Side-chain recognition between a nanobody and fungal eIF5A

The target is eukaryotic translation initiation factor 5A (eIF5A) from Penicillium brevicompactum. Its binding site lies mostly on beta strands, where acidic side chains sit beside hydrophobic ones and a stretch of backbone is open to hydrogen bonding.

Target sequence: MSDNDEFENNVAQTGEGQGATYSVPVSTLRKNGHVVIDGRPCRLLQVSTTTEGSDLVAEDLFTDQEIEASLPSDATVNVPTVSRKDYQLVNVDDDEGMLNLQDIEGTPRDDIRIPNGTLGDQIKADFADGKDLVVMILSAMGESKPISVREATKAE

Starting nanobody sequence: QVQLQESGGGLVQAGGSLRLSCAASGTIDSDNVMGWYRQAPGKERELVAGISYGGSTDYADSVKGRFTISRDNAKNTVYLQMNSLKPEDTAVYYCAVYRNIGGYKIRIIIYWGQGTQVTVSS

Folding the sequences together gives this model.
Amino acid sequence: MSDNDEFENNVAQTGEGQGATYSVPVSTLRKNGHVVIDGRPCRLLQVSTTTEGSDLVAEDLFTDQEIEASLPSDATVNVPTVSRKDYQLVNVDDDEGMLNLQDIEGTPRDDIRIPNGTLGDQIKADFADGKDLVVMILSAMGESKPISVREATKAE
Amino acid sequence: QVQLQESGGGLVQAGGSLRLSCAASGTIDSDNVMGWYRQAPGKERELVAGISYGGSTDYADSVKGRFTISRDNAKNTVYLQMNSLKPEDTAVYYCAVYRNIGGYKIRIIIYWGQGTQVTVSS
């Protein structure tokens, strides 16, 4: 038992895309939902619930660390507000390993790392090919990462 | 970066015994637990047994008294002696390295093995 502090409800209501969390009964958790475990925003891979409690298998949204947790049936847990936002890709800074992005209002965002794996490879290749790219950024609890890329349409 | 390699699985008649081994390719941090999970077809993966660097053990209720976990820290190897096997022990057995926090209510999985099949016939 982690002394229950990691499951304490600290934002009960509005957690809407501002890094906030909100509290729910553990019994409402389901596969592909989200939960805060050990201060980390996670996606639920498995939820096994009995009258004795719930056993969770989850994956950290940002580090991909697999985490298992066992909770009593009367527990409450925090759930992160997860947001998704599209940005135009302005440049790929290979020297720093960063994406230079801007939102629809032209506000720059340069603190997002080039993702590992096929997504990062695709972003770099498509940008080098001269494509006009839109990158979707997933955010939760003050952290952000790219989750997809697409070629911009005429309406954008 | 550490690889876990299981061995010792196979087909055995009910009441029989098998000994699983899992060797790590490198040093395992002394605050990490080595252990065994299993997954039967159509079922969720479950922890079977774990052993700390210092030798403290934990077992699933379903295997207590029948299975014994042991560890050779110099070889970075963990063993699972499985006695009095039953058909319900049939599963793929996975070696794992994990860290407990929160008084063992949270497990952080660091490495998984590839798995070894154990089949217990009636």

All structures and effects described here are predictions from a structural model, plausible but untested by experiment. Residues are numbered sequentially along each chain, without an antibody numbering scheme.

At the start, the nanobody's third complementarity-determining region (CDR3) runs alongside a target strand. Its Lys105, Arg107 and Ile109 pair backbone to backbone with target Ser70, Glu68 and Glu66, respectively. Between them, binder Ile106 rests against target Ile37, and binder Ile108 against target Gln65 and Ile67, while binder Ile101 meets target Asp38. In the nanobody's framework, Tyr37, Glu44 and Trp112 hydrogen-bond to target Glu68, Ser48 and Glu66, respectively. Each step mutates the nanobody, beginning from the best design so far, and is compared with that design.

1. Gly103Lys and Ile109Asn together are predicted to impair binding greatly. In the starting design, Gly103 has no lasting contact, whereas Ile109 lies against target Glu66 and hydrogen-bonds through its backbone to Gln65 and Glu66. A polar asparagine may support this pairing poorly, but the variant cannot be placed reliably on the target, and neither mutation is tested alone. The starting design is kept.

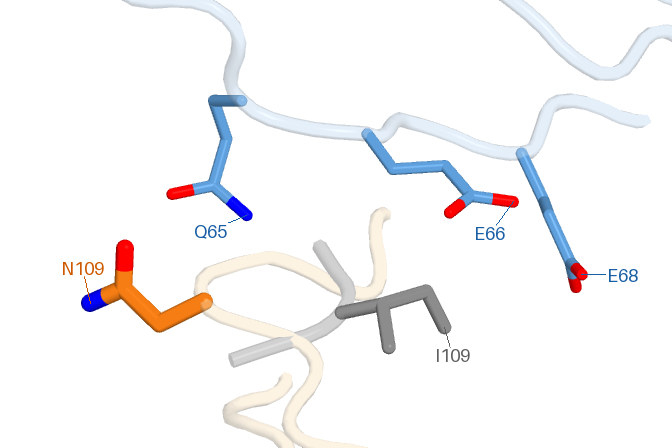
Ile109Asn is overlaid on the earlier pose near target Gln65, Glu66 and Glu68, with the old side chain gray, the new one orange and target residues blue. The close-ups each come from a single predicted structure, whose polar contacts are dashed; some don't hold up in repeat predictions, and the text doesn't count them.

2. With Ile108Tyr, predicted affinity increases. The tyrosine preserves the isoleucine's contacts with target Gln65 and Ile67 and also reaches Asp38, lying against it and forming a hydrogen bond. Binder Arg107 and Ile109 gain packing against target Glu68 as well. A ring tipped with a hydroxyl appears well suited to a hydrophobic patch bordered by a carboxylate. Tyr108 is carried forward.

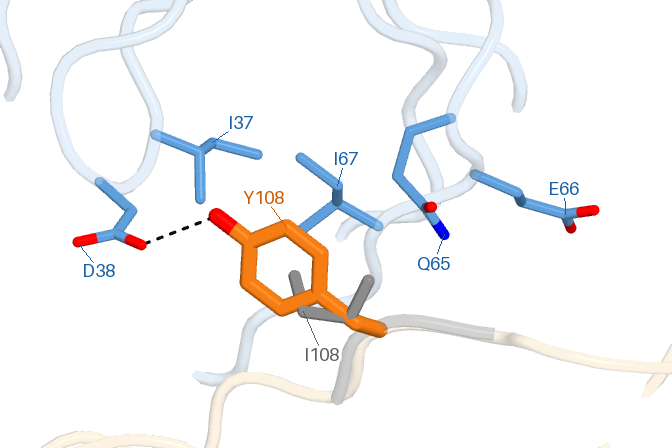
Ile108Tyr is shown with target Ile37, Asp38, Gln65 and Ile67.

3. The pair Tyr104Arg and Ile109Phe is computed to be strongly unfavorable and is discarded. Binder Tyr104 has no steady partner, while Ile109 fits against target Glu66 and Glu68. A rigid phenyl ring may be too bulky there, although no dependable bound structure emerges and the new arginine could also be responsible.

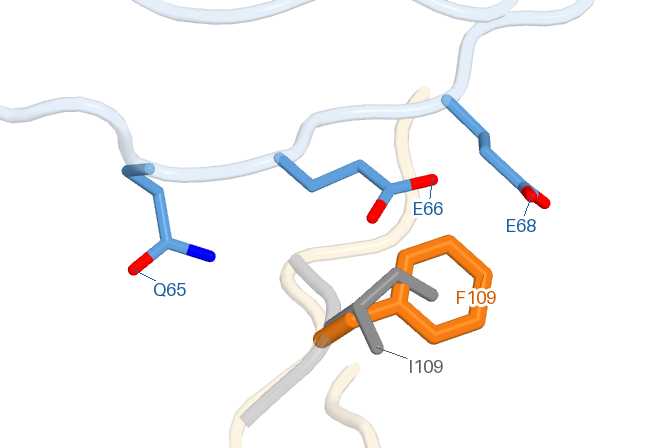
Ile109Phe is superimposed on the earlier pose beside target Gln65, Glu66 and Glu68.

4. Predicted affinity decreases sharply with Tyr108Phe. The mutation removes only the hydroxyl, the group able to hydrogen-bond to target Asp38, and the nanobody no longer has a well-defined position. This suggests that the hydroxyl matters greatly. Its loss does not fully explain the result, since the original isoleucine supports a modelled complex without one. Tyr108 stays.

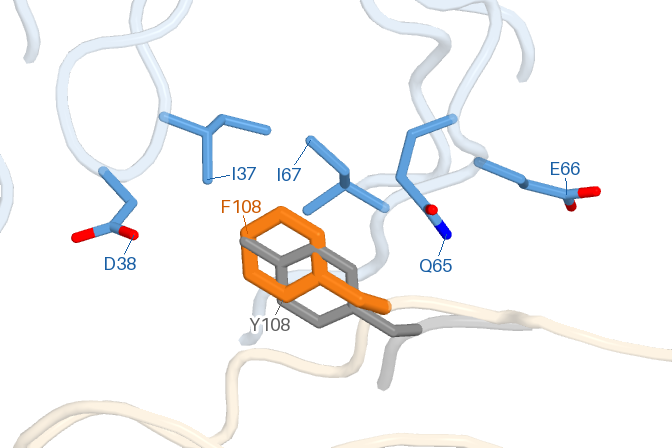
Tyr108Phe is shown with target Asp38, Gln65 and Ile67.

5. Combining Tyr104Ser with Ile106Arg is predicted to impair binding severely, and neither is kept. Of the original residues, only Ile106 touches the target consistently, at Ile37. Introducing a charge into this hydrophobic contact is a plausible cause, but the variant's placement is too uncertain to confirm it.

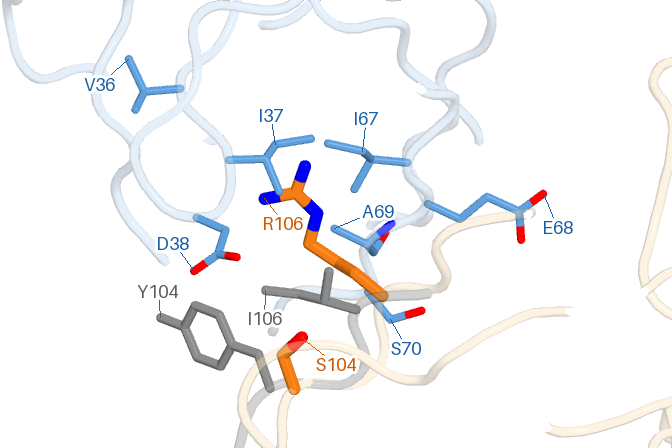
Ile106Arg and Tyr104Ser are laid onto the earlier pose near target Ile37, Asp38 and Ile67 through Ser70.

6. Lys105Met with Arg107Tyr is computed to be highly unfavorable. Binder Lys105 pairs with target Ser70 through its backbone, whereas Arg107 also uses its side chain, in a salt bridge to target Glu68. Removing two positive charges beside an acidic surface probably costs attraction, and tyrosine cannot replace the bridge. No reliable complex is obtained, and both original residues remain.

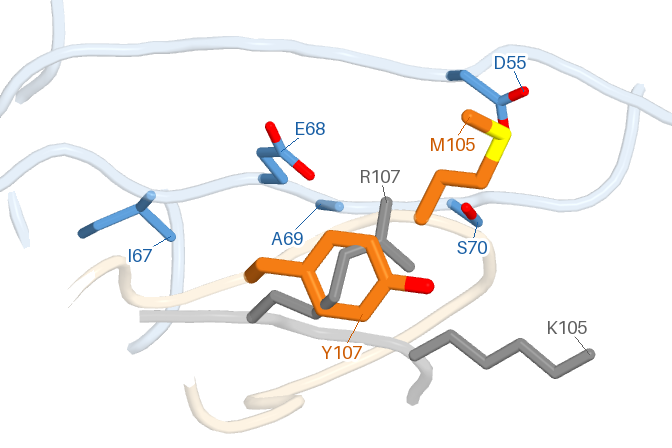
Arg107Tyr and Lys105Met are overlaid on the earlier pose near target Asp55, Glu68 and Ser70.

7. Asp29Glu and Ile109Leu together are predicted to improve binding. Binder position 29, in CDR1, has no persistent contact with the target before or after. Leu109 retains the backbone bonds to target Gln65 and Glu66 and the packing against Glu66 and Glu68. Its different branching may fit better, but the unchanged contacts do not explain the gain or assign it to either mutation. Both enter the best design so far.

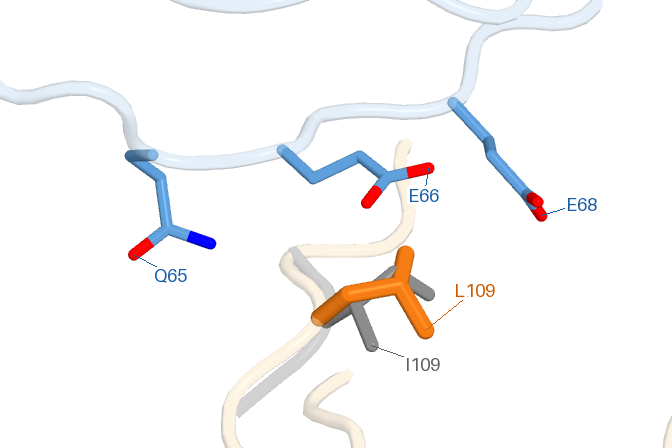
Ile109Leu is shown beside target Gln65, Glu66 and Glu68.

8. With the reversion Glu29Asp and the mutation Tyr108Arg, predicted affinity decreases. Binder residue 29 still lacks a steady partner. Arg108 forms a salt bridge to target Asp38 and a hydrogen bond to Gln65, but loses the tyrosine's packing against Asp38 and Ile67. The new polar contacts may not make up for the ring, though the reversion could contribute. Glu29 and Tyr108 are retained.

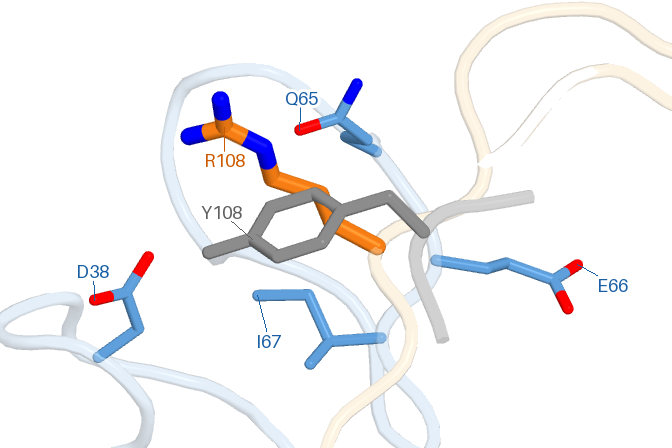
Tyr108Arg is shown among target Asp38, Gln65, Glu66 and Ile67.

9. Ile106Lys plus Tyr108Asn produces a large decrease in predicted affinity. The side chains that cover target Ile37 and Ile67 give way to a charged one and a short polar one. Much of the hydrophobic contact is presumably lost, although the model settles on no clear arrangement. The pair is dropped.

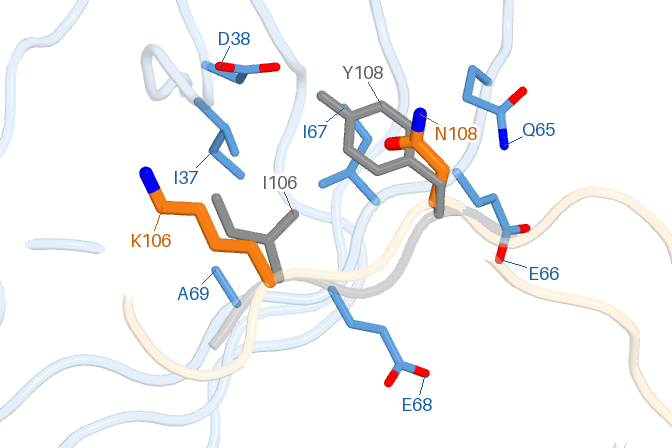
Tyr108Asn and Ile106Lys are shown with target Ile37, Asp38, Gln65 and Ile67.

10. Lys105Arg and Tyr108Ser are jointly computed to be very unfavorable and are not adopted. The first conserves charge at a position that bonds through its backbone, so suspicion falls on the second. Serine offers a hydroxyl but is probably too short to span target Ile67 and Asp38. Without a trustworthy bound structure, this remains an inference.

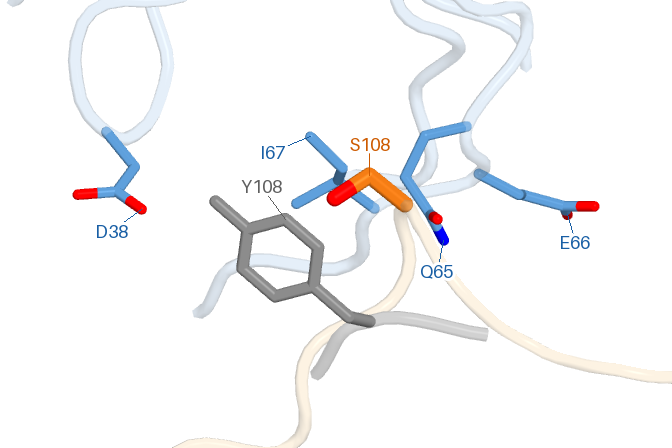
Tyr108Ser is superimposed on the earlier pose near target Asp38, Gln65 and Ile67.

11. Predicted affinity increases with Asn32Leu and Ile110Leu. Binder residue 32, in CDR1, makes no lasting target contact in either form, and residue 110, in CDR3, only grazes target Gln65 throughout. These contacts do not account for the gain, which might arise indirectly from loop shape. Both leucines are carried forward.

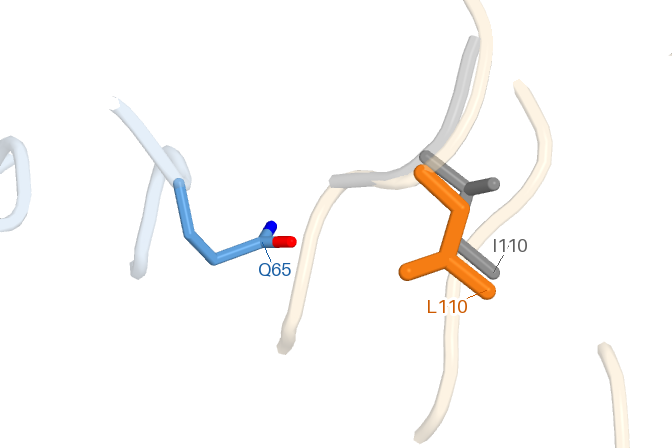
Ile110Leu is shown beside target Gln65.

12. Lys105Ser with Ile106Val is predicted to impair binding. Ser105 loses the backbone hydrogen bond to target Ser70 and merely brushes Glu68, Ala69 and Ser70, while Val106 still meets target Ile37. Either side-chain change could loosen this end of the paired strand, even though the lost bond joins backbone atoms. The best design so far is unchanged.

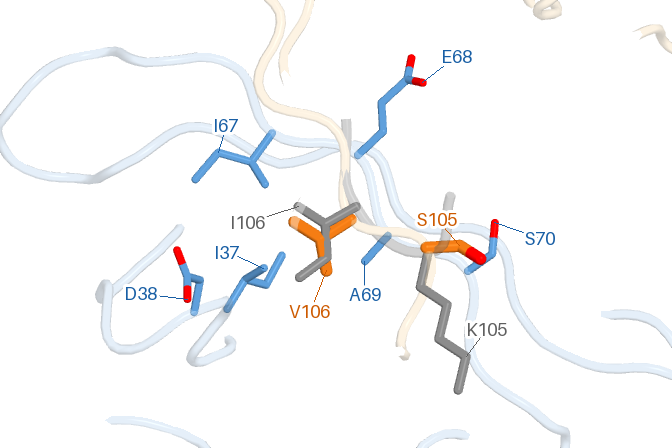
Ile106Val and Lys105Ser are shown with target Ile37, Glu68, Ala69 and Ser70.

13. With Ile106Arg and Leu109Met, predicted affinity decreases steeply. Met109 keeps the leucine's contacts. Arg106 leaves target Ile37 to lie against Glu6, Asp38 and Ala69, forming a salt bridge with Asp38. That bridge seems a poor exchange for the hydrophobic contact, although a cost from the flexible methionine cannot be excluded. Neither mutation is retained.

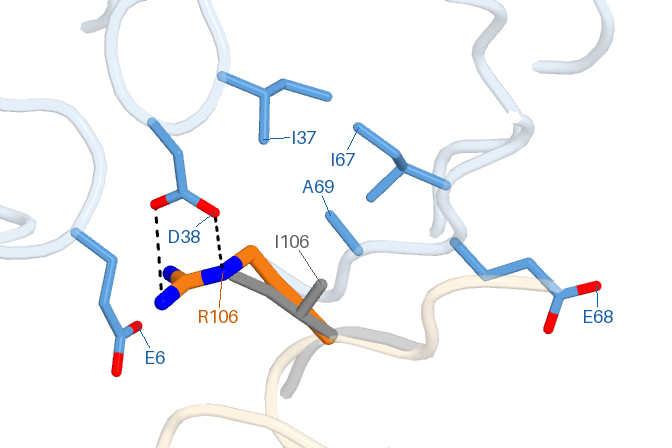
Ile106Arg is shown with target Glu6, Ile37, Asp38 and Ala69.

14. Ile106Arg paired with Tyr108Val is computed to be strongly unfavorable and is set aside. Arginine again replaces the nonpolar partner of target Ile37, while valine is smaller than tyrosine and has no side-chain donor for target Asp38. Both changes may contribute, but the variant yields no convincing bound geometry.

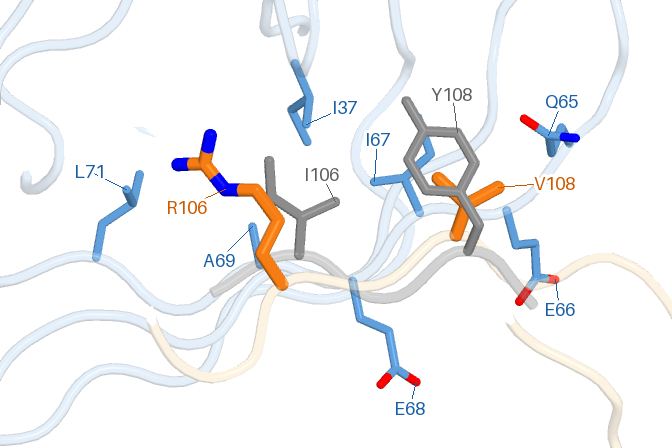
Tyr108Val and Ile106Arg are shown with target Ile37, Gln65 and Ile67.

15. Arg107Tyr alone is predicted to impair binding greatly. Tyrosine cannot form the arginine's salt bridge to target Glu68, and the nanobody's placement becomes uncertain. This mutation is therefore enough to cause a large loss like that in step 6, probably because the charge pairing matters. Arg107 stays.

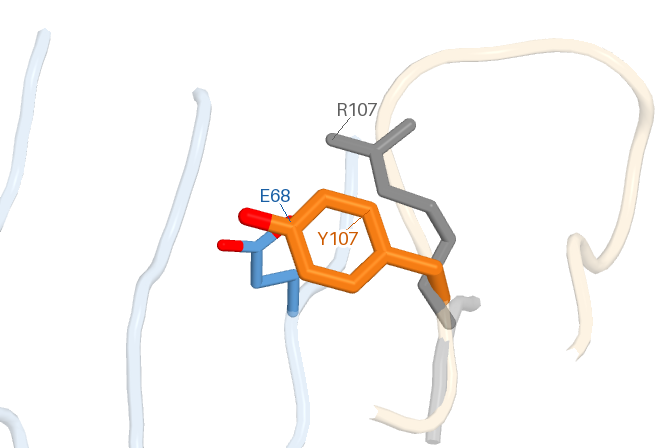
Arg107Tyr is laid onto the earlier pose beside target Glu68.

The best design overall comes from step 11 and carries Asp29Glu, Asn32Leu, Ile108Tyr, Ile109Leu and Ile110Leu. Its predicted binding is far better than that of the starting design, and its interface is modelled with moderate confidence. In this complex, framework Arg45 also forms salt bridges with target Glu66 and Glu68.

Final nanobody sequence: QVQLQESGGGLVQAGGSLRLSCAASGTIESDLVMGWYRQAPGKERELVAGISYGGSTDYADSVKGRFTISRDNAKNTVYLQMNSLKPEDTAVYYCAVYRNIGGYKIRYLLYWGQGTQVTVSS

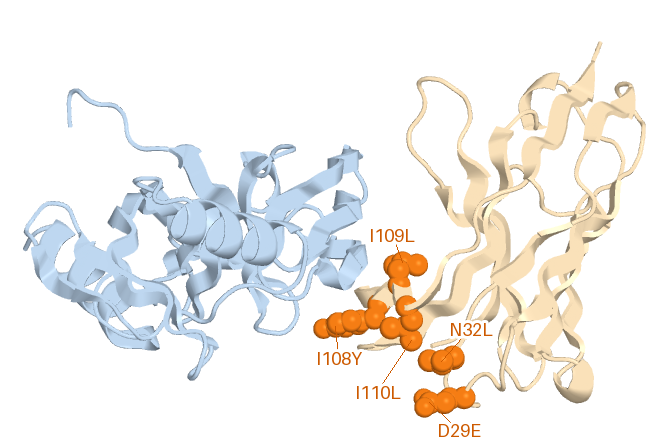
The final complex shows the target in pale blue and the nanobody in pale orange, with side chains that differ from the start as orange spheres.

The predictions favor a binder whose CDR3 pairs with the target backbone at Glu66, Glu68 and Ser70, supported by framework Tyr37, Glu44 and Arg45. Single mutations give the clearest preferences: a positively charged arginine at binder position 107, facing target Glu68, and a tyrosine at 108, with a ring for target Gln65 and Ile67 and a hydroxyl for Asp38. Paired mutations suggest, less firmly, keeping lysine at 105, a hydrophobic isoleucine at 106 against target Ile37, and a branched aliphatic residue such as leucine at 109.

The changes to avoid, by the same predictions, are replacing Arg107 with a neutral ring or stripping Tyr108 of its hydroxyl, and probably placing a charge at 106, a small residue at 108, or a polar or aromatic residue at 109. Although the site is acidic, designs that gain a salt bridge to target Asp38 while giving up contact with Ile37 or Ile67 are computed to bind less well.